# Substitutions in an antibody Fv against a RelE family toxin

The target is a RelE family toxin from a type II toxin-antitoxin system of Maribellus sediminis. The site spans a helical face, where leucines lie among lysine and arginine side chains, and the adjoining strands and N-terminal loop.

Target sequence: MGKNYKIVFRKSAEKQLLKLPKETARNILKQIQSLSANPVPSRSKKMAGFDNVFRLRFRNYRIVYRIEKDELIIEIIKIGHRQNIYK

Starting Fv: VH: EVQLVESGGGLVQPGGSLRLSCAASGFGSPIQTTHWVRQAPGKGLEWVASILPWVSLTSYADSVKGRFTISADTSKNTAYLQMNSLRAEDTAVYYCAREELNLSDWPFLGFGTPKQYWGQGTLVTVSS VL: DIQMTQSPSSLSASVGDRVTITCRASQSISSYLAWYQQKPGKAPKLLIYSASTLQSGVPSRFSGSRSGTDFTLTISSLQPEDFATYYCQQVLSLVDTFGQGTKVEIK

Predicted complex (target, then binder):
């Protein structure tokens, strides 16, 4: 049996999600939920300079998250359009 | 203050259908989820289904998948549980519940959460 | 699924007793565990979340602790209103799982 990870949202990521169109937010939430059982899917890439920070791709959106294995946490750090995600 | 009131329980034959309602007052946040938890007579608590109404994101227990459908009407601040193909083992008091979003360790939008608010429950009896 | 094994299934105690109830998770759940109290004919009431954090309005005689996958609810001095059934719940996974319950009865 695989391990599950608790999904947590940084407050700023929560606010970013609430600003998205409802259909987009719903689909992004589905992608985020799937991380619980599959923390590094094929659409996700490790971010340069970090051991535990990843970027999940969905259409023109990016979800930046970190994995804390010892506490079984995936923290959603940032959600945004690919052109704005690193500002 | 959040208050939850379930309705729609009753006696139904096996194979029948019922629709439960969970009406909320004192609605807090668009990202607050609603959960259904049932308790068979003399038994423990069993989670049934959850919905994040803002985006209609749902989750179901394996025991009810394909038979039960959770939905919500945000304009009425009400969640529903449509129960089809009912079986004797679905006999239970059905509670609706909600989390408190500001608990320090509640970081996920409504799923896998402690349930702070509960209704009084509505009894569903499935019997010939 | 993560299984929660509660013990004992029931216990008898007197007012003033120290009562201890245990939940064991079938795998690591970190501190993602809640405790509930339920009186007959009533809905459950949240007592503790995050394994050890007391919910607002819950008396300080209630406490929770964790050691690995073992979780403990303690009532330091049992009061008449504490005779009830207690449930643990893991809140790590997207599928909620409750323990079987522990009934605390008057001796």
């Amino acid at each position: 049996m695989g391990k599950n990870y608790k999904i947590v949202f940084r407050k700023s990521a929560e606010k970013q999600l609430l600003k998205l169109p409802k259909e987009t937010a719903r689909n992004i939430l589905k992608q985020i939920q799937s991380l619980s059982a599959n923390p590094v899917p094929s659409r996700s890439k490790k971010m340069a300079g970090f051991d535990n920070v990843f970027r999940l791709r969905f259409r023109n959106y990016r979800i930046v998250y970190r994995i804390e294995k010892d506490e079984l946490i995936i923290e959603i750090i940032k959600i945004g359009h690919r052109q704005n995600i690193y500002k | 203050e959040v208050q939850l009131v379930e309705s729609g329980g009753g006696l139904v034959q096996p194979g029948g259908s019922l629709r439960l309602s969970c009406a909320a007052s004192g609605f807090g946040s668009p990202i607050q989820t609603t959960h259904w938890v049932r308790q068979a007579p003399g038994k423990g608590l069993e989670w049934v289904a959850s919905i994040l109404p803002w985006v209609s994101l749902t989750s179901y227990a394996d025991s009810v998948k394909g038979r039960f459908t959770i939905s919500a009407d945000t304009s009425k601040n009400t969640a529903y549980l449509q129960m089809n193909s009912l079986r004797a083992e679905d006999t239970a008091v059905y509670y609706c519940a909600r989390e408190e979003l500001n608990l320090s360790d509640w970081p996920f939008l409504g799923f896998g959460t402690p349930k702070q608010y509960w209704g009084q429950g509505t009894l569903v009896t499935v019997s010939s | 699924d993560i299984q929660m094994t509660q013990s004992p299934s029931s216990l008898s105690a007197s007012v003033g007793d120290r009562v201890t109830i245990t939940c064991r998770a079938s795998q690591s759940i970190s501190s993602y565990l809640a405790w509930y109290q339920q009186k007959p004919g009533k809905a459950p009431k949240l007592l503790i979340y995050s394994a050890s954090t007391l919910q607002s309005g819950v008396p300080s005689r209630f406490s929770g602790s964790r050691s690995g996958t073992d979780f403990t609810l303690t009532i330091s001095s049992l009061q008449p209103e504490d005779f009830a059934t207690y449930y643990c719940q893991q809140v790590l996974s997207l599928v909620d799982t409750f323990g079987q319950g522990t009934k605390v009865e008057i001796k």

All structures and binding changes here are a computational model's predictions, not observations. Numbering is sequential along each chain rather than by an antibody scheme. Each step modifies the parent, meaning the best design so far.

## 1. Light-chain Y32F

Tyr32 in CDR-L1 rests against target Lys6 and Ile73. Predicted affinity for the Y32F variant goes up, and it becomes the parent. Phe32 keeps both contacts, although light-chain Ser30 loses its hydrogen bond to target Glu71. The ring seems sufficient here, but the contacts do not explain the gain.

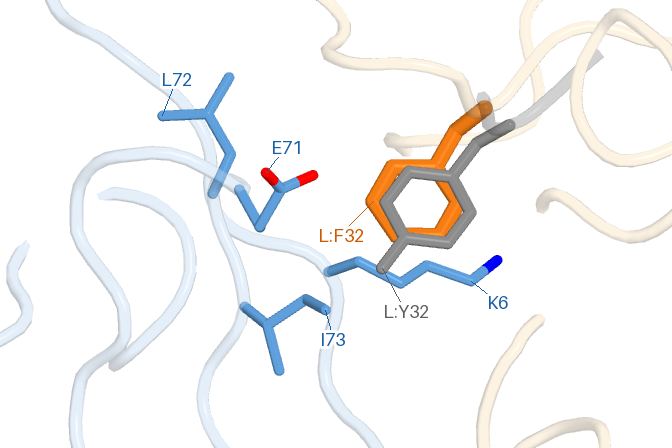
Light-chain Y32F, with the old side chain in gray, the new one in orange, and target Lys6, Glu71, Leu72 and Ile73 in blue. Here and below, any dashes link polar atoms that lie close in one sampled model; only those that persist from model to model count as bonds in the text.

## 2. Heavy-chain V55L

Val55 in CDR-H2 contacts target Lys22 and Arg26, and its backbone hydrogen-bonds to Arg26. Introducing V55L is expected to lower binding, so the parent stands. Leu55 keeps the hydrogen bond but trades target Lys22 for Ala25 and Leu29. Compact valine may fit this helix better.

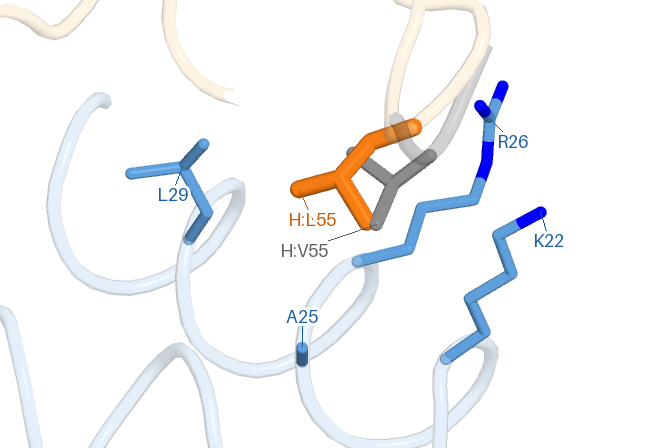
Heavy-chain V55L with target Lys22, Ala25, Arg26 and Leu29.

## 3. Heavy-chain W54M

Trp54 in CDR-H2 lies across target Leu17, Leu18, Lys22 and Ala25. Variant W54M is modelled as strongly affinity-lowering and is dropped. No reliable bound structure emerges. Flexible methionine probably cannot replace the broad indole ring on this largely nonpolar patch.

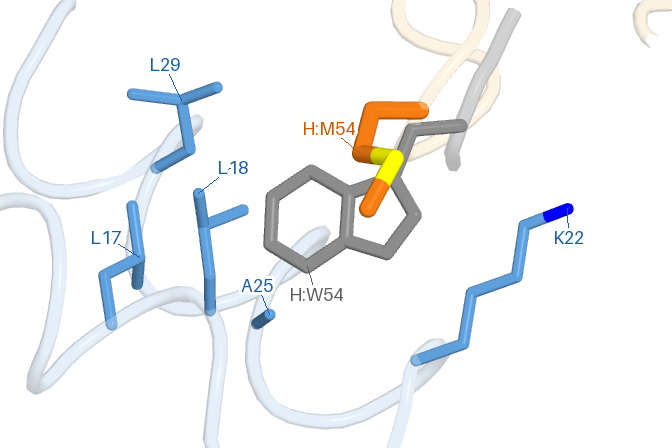
Heavy-chain W54M with target Leu17, Leu18, Lys22 and Ala25.

## 4. Heavy-chain F108Y and T113G

In CDR-H3, Phe108 contacts target Phe9, Glu14, Leu17 and Leu29, while Thr113 has no stable partner. Predicted affinity for the double variant goes down, and neither substitution is kept. Tyr108 leaves those residues for target Lys6, which Gly113 grazes. A hydroxyl may suit the mostly hydrophobic patch poorly, or glycine may loosen the loop.

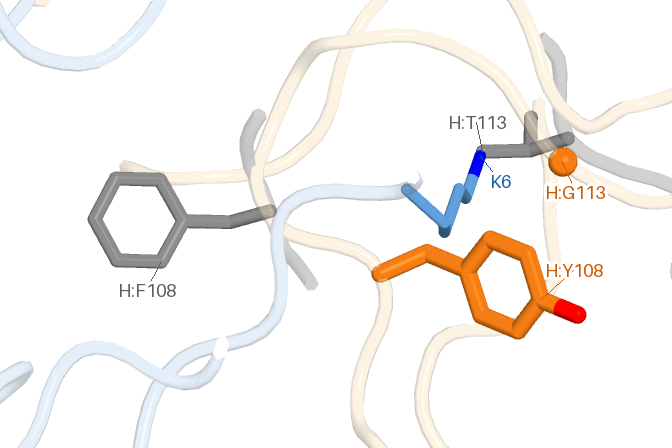
Heavy-chain F108Y and T113G near target Lys6, with the old binder laid onto the new pose.

## 5. Heavy-chain L57F

Leu57 in CDR-H2 sits against target Lys30. Introducing L57F is predicted to lower binding, so leucine stays. Phe57 also reaches target Leu29 and Gln33, but heavy-chain Pro107 loses target Lys6. The bulkier ring may gain local contact at the expense of fit elsewhere.

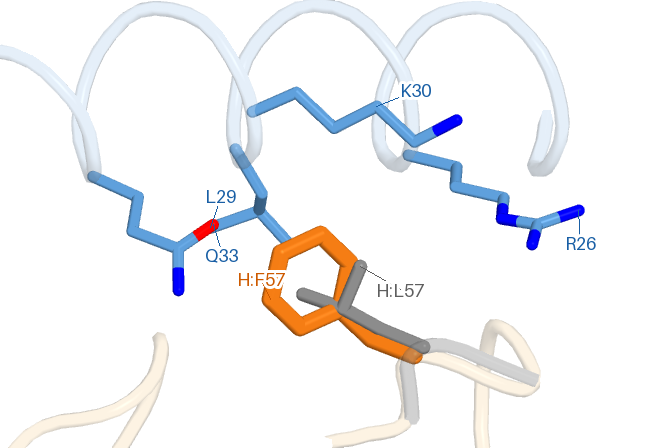
Heavy-chain L57F with target Arg26, Leu29, Lys30 and Gln33.

## 6. Heavy-chain W54M and G112E

Trp54 covers the patch around target Leu17 and Leu18, and the backbone of Gly112 in CDR-H3 hydrogen-bonds to target Lys6. The variant is computed to be strongly affinity-lowering and is discarded. Its placement on the target is uncertain. W54M alone produces a large predicted loss, so the effect of Glu112 remains unknown.

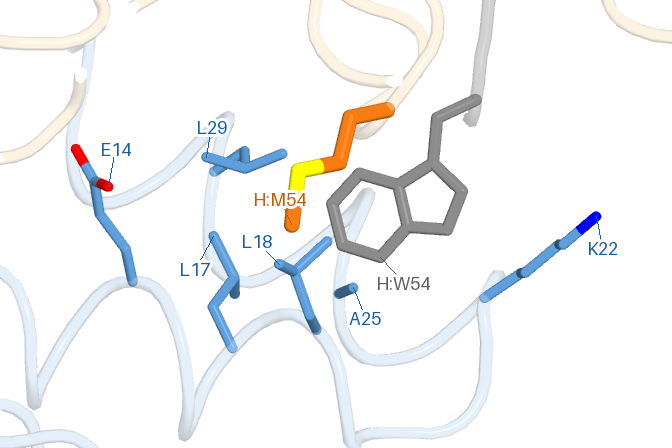
Heavy-chain W54M, with the variant laid onto the earlier design's pose, near target Glu14, Leu17, Leu18, Lys22 and Ala25.

## 7. Light-chain L92I

Leu92 in CDR-L3 nestles against target Asn4, Tyr5, Lys6 and Leu72. Predicted affinity for the L92I variant goes up, and the substitution joins Y32F in the parent. Ile92 keeps the same partners, while light-chain Gln27 gains a hydrogen bond to target Asn4 and heavy-chain Leu57 reaches target Gln33. Branching nearer the backbone may seat the loop more favorably.

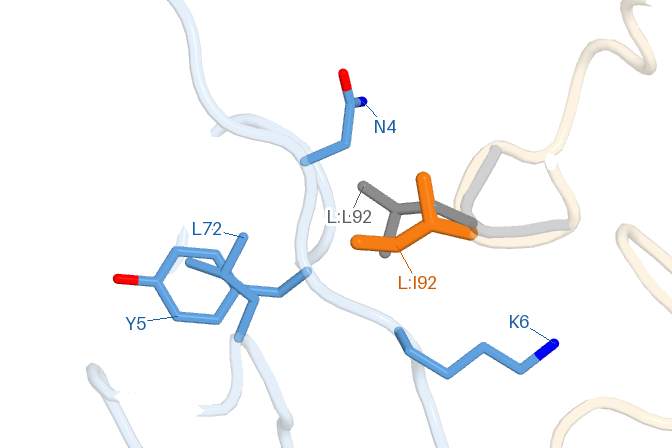
Light-chain L92I with target Asn4, Tyr5, Lys6 and Leu72.

## 8. Heavy-chain W54S

Trp54 still spans target Leu17, Leu18, Lys22 and Ala25. Introducing W54S is expected to lower binding sharply, and the parent is retained. Ser54 only brushes Leu18 and Lys22, and heavy-chain Val55 loses its hydrogen bond to target Arg26. Small, polar serine likely leaves the patch uncovered and lets the loop shift.

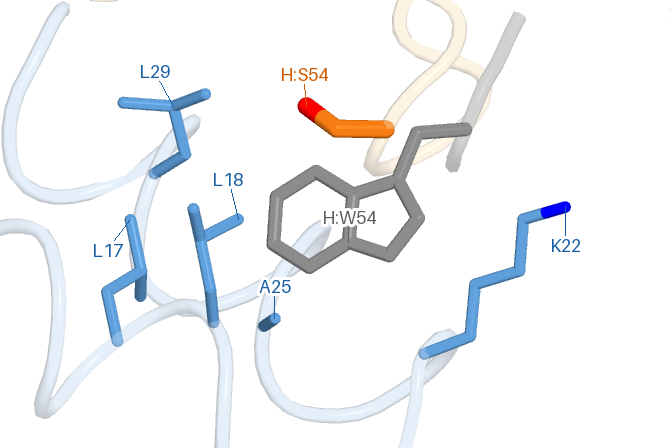
Heavy-chain W54S with target Leu17, Leu18, Lys22 and Ala25.

## 9. Heavy-chain F108L and F111N

In this parent's CDR-H3, Phe108 only skims target Phe9, and Phe111 lightly touches target Gln33. The variant is modelled as roughly affinity-preserving and is not adopted. Leu108 meets target Glu14, and Asn111 grazes target Tyr5, Lys6 and Ile7. Both rings may contribute little here, though opposing effects could cancel.

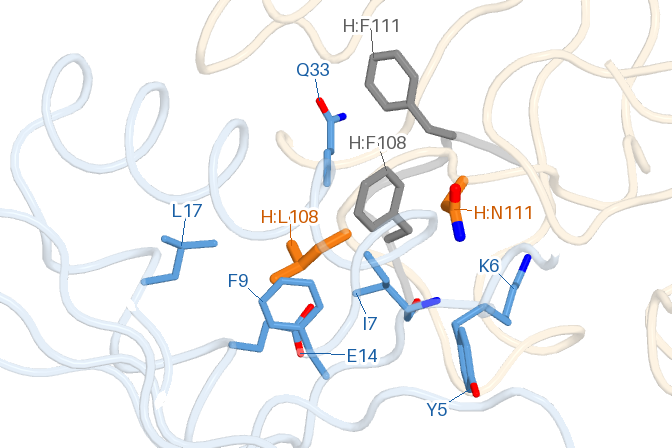
Heavy-chain F108L and F111N with target Tyr5, Lys6, Ile7, Phe9, Glu14 and Gln33.

## 10. Heavy-chain W54L and light-chain S28H

Trp54 occupies its helical patch, while Ser28 in CDR-L1 just reaches target Leu72. Predicted affinity for the double variant falls steeply, and it is set aside. His28 settles against Leu72, but Leu54 retains only target Leu18, and heavy-chain Val55 again loses its hydrogen bond. Given steps 3 and 8, the missing indole is the likelier cause.

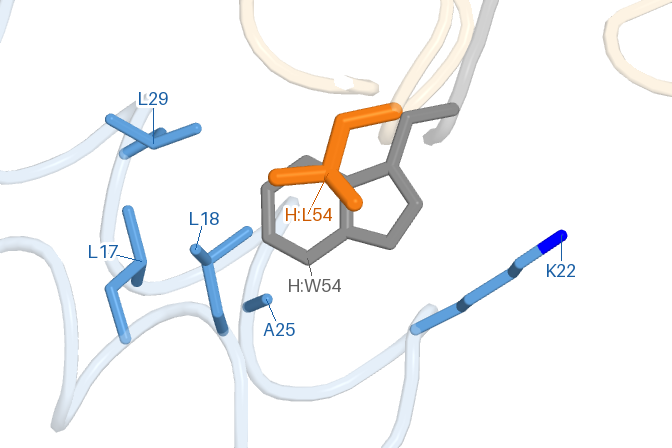
Heavy-chain W54L with target Leu17, Leu18, Lys22 and Ala25.

## 11. Heavy-chain V55D

Val55 lies against target Lys22 and Arg26, both positively charged. Introducing V55D is predicted to lower binding greatly, so valine remains. The model finds no dependable docking arrangement. Valine probably uses the nonpolar stems of these side chains, where aspartate would be costly to bury despite its complementary charge.

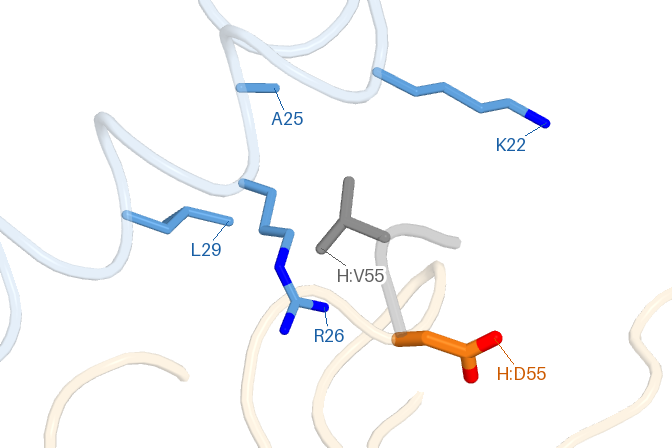
Heavy-chain V55D, with the variant laid onto the earlier design's pose, near target Lys22, Ala25, Arg26 and Leu29.

## 12. Heavy-chain F108Y and light-chain F32V

Phe108 makes marginal contact with target Phe9, and Phe32 leans on target Lys6 and Ile73. The variant is computed to be strongly affinity-lowering and is dropped. Tyr108 has no lasting contact, Val32 loses Ile73, and heavy-chain Gly112 loses its hydrogen bond to Lys6. Valine may be too short, but F108Y also appears in step 4's loss, so either could be responsible.

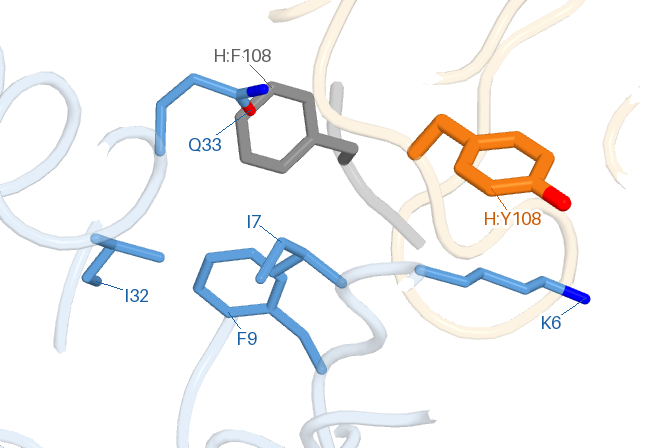
Heavy-chain F108Y with target Lys6, Ile7, Phe9, Ile32 and Gln33.

## 13. Light-chain I92M and S93D

In CDR-L3, Ile92 contacts target Asn4, Tyr5, Lys6 and Leu72, and Ser93 grazes Asn4. Predicted affinity for this variant goes far down, leaving the parent unchanged. Met92 loses Asn4, as does light-chain Gln27, while Asp93 stays peripheral. A looser hold on the target's N-terminal loop is plausible, though neither substitution is tested alone.

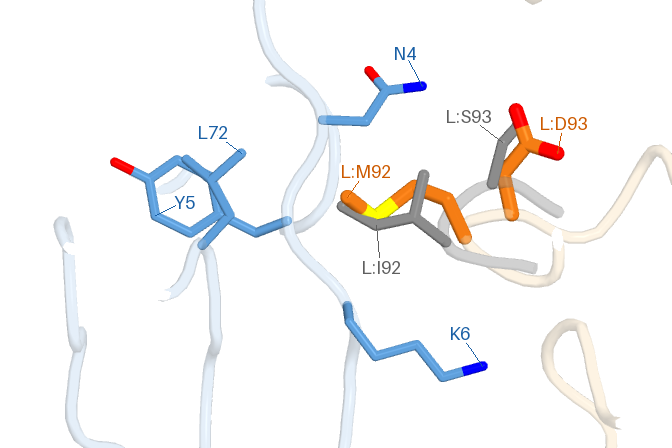
Light-chain I92M and S93D with target Asn4, Tyr5, Lys6 and Leu72.

## 14. Heavy-chain G112P

Gly112 hydrogen-bonds to target Lys6 through its backbone. Introducing G112P is expected to leave binding about intact, and the parent keeps glycine. Pro112 preserves the bond, suggesting that this contact does not need glycine's flexibility.

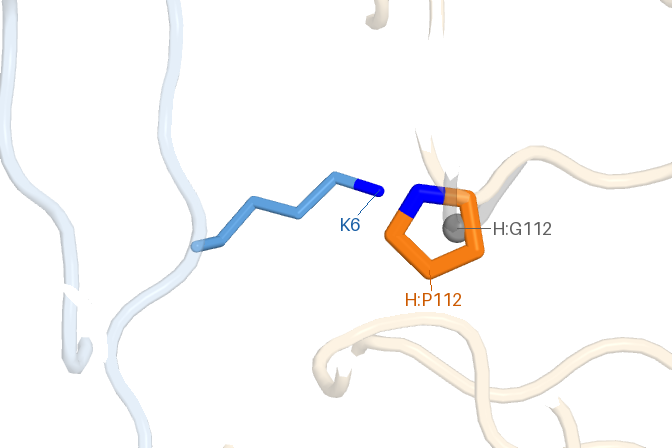
Heavy-chain G112P with target Lys6.

## 15. Heavy-chain P30K and light-chain S31R

Neither Pro30 in CDR-H1 nor Ser31 in CDR-L1 touches the target consistently. The variant is modelled as affinity-enhancing and becomes the parent. Light-chain Arg31 forms a salt bridge with target Glu71, while heavy-chain Lys30 brushes target Leu18. The charge pair is a plausible contributor, but the two effects are not separated.

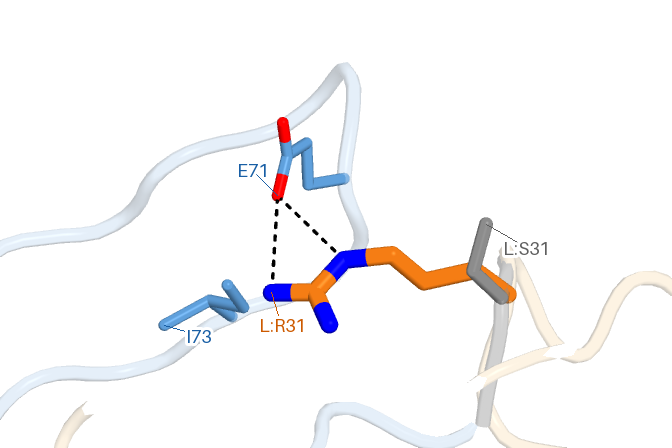
Light-chain S31R with target Glu71 and Ile73.

## The best design

The design from step 15 carries light-chain S31R, Y32F and L92I with heavy-chain P30K. Its predicted binding is far better than the starting Fv's, and its interface is modelled with confidence.

Final Fv: VH: EVQLVESGGGLVQPGGSLRLSCAASGFGSKIQTTHWVRQAPGKGLEWVASILPWVSLTSYADSVKGRFTISADTSKNTAYLQMNSLRAEDTAVYYCAREELNLSDWPFLGFGTPKQYWGQGTLVTVSS VL: DIQMTQSPSSLSASVGDRVTITCRASQSISRFLAWYQQKPGKAPKLLIYSASTLQSGVPSRFSGSRSGTDFTLTISSLQPEDFATYYCQQVISLVDTFGQGTKVEIK

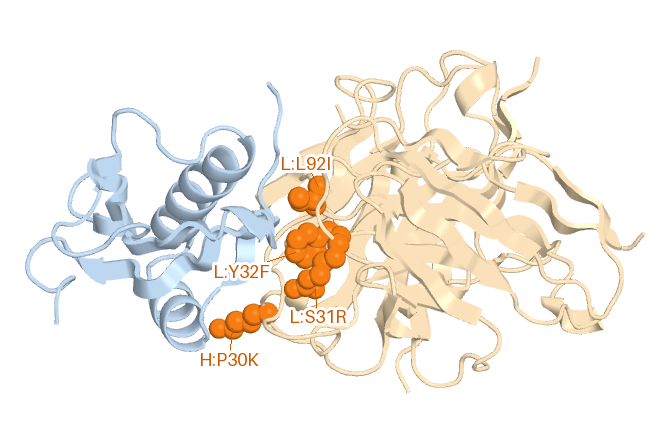
The final complex, with the target in pale blue, the binder in pale orange, and side chains that differ from the start as orange spheres.

## What the target wants

On the helical face, the predictions favor a broad aromatic at heavy-chain 54, where methionine and serine fall far short of tryptophan, as does a pair containing leucine. Beside it they favor modest aliphatic side chains, Val55 and Leu57, over added bulk at either position or a negative charge at 55. Heavy-chain Ile31 and Leu109 also supply nonpolar contact but are untested.

Along the strands and N-terminal loop, the predictions favor a plain phenyl ring at light-chain 32 and β-branched isoleucine at 92. They also favor light-chain Arg31, facing target Glu71, in combination with heavy-chain Lys30. Backbone hydrogen bonds from heavy-chain 112 and light-chain Val91 to target Lys6 appear worth preserving. Heavy-chain Tyr108 and light-chain Val32, Met92 and Asp93 occur only in pairs with lower predicted affinity, so they are provisionally best avoided.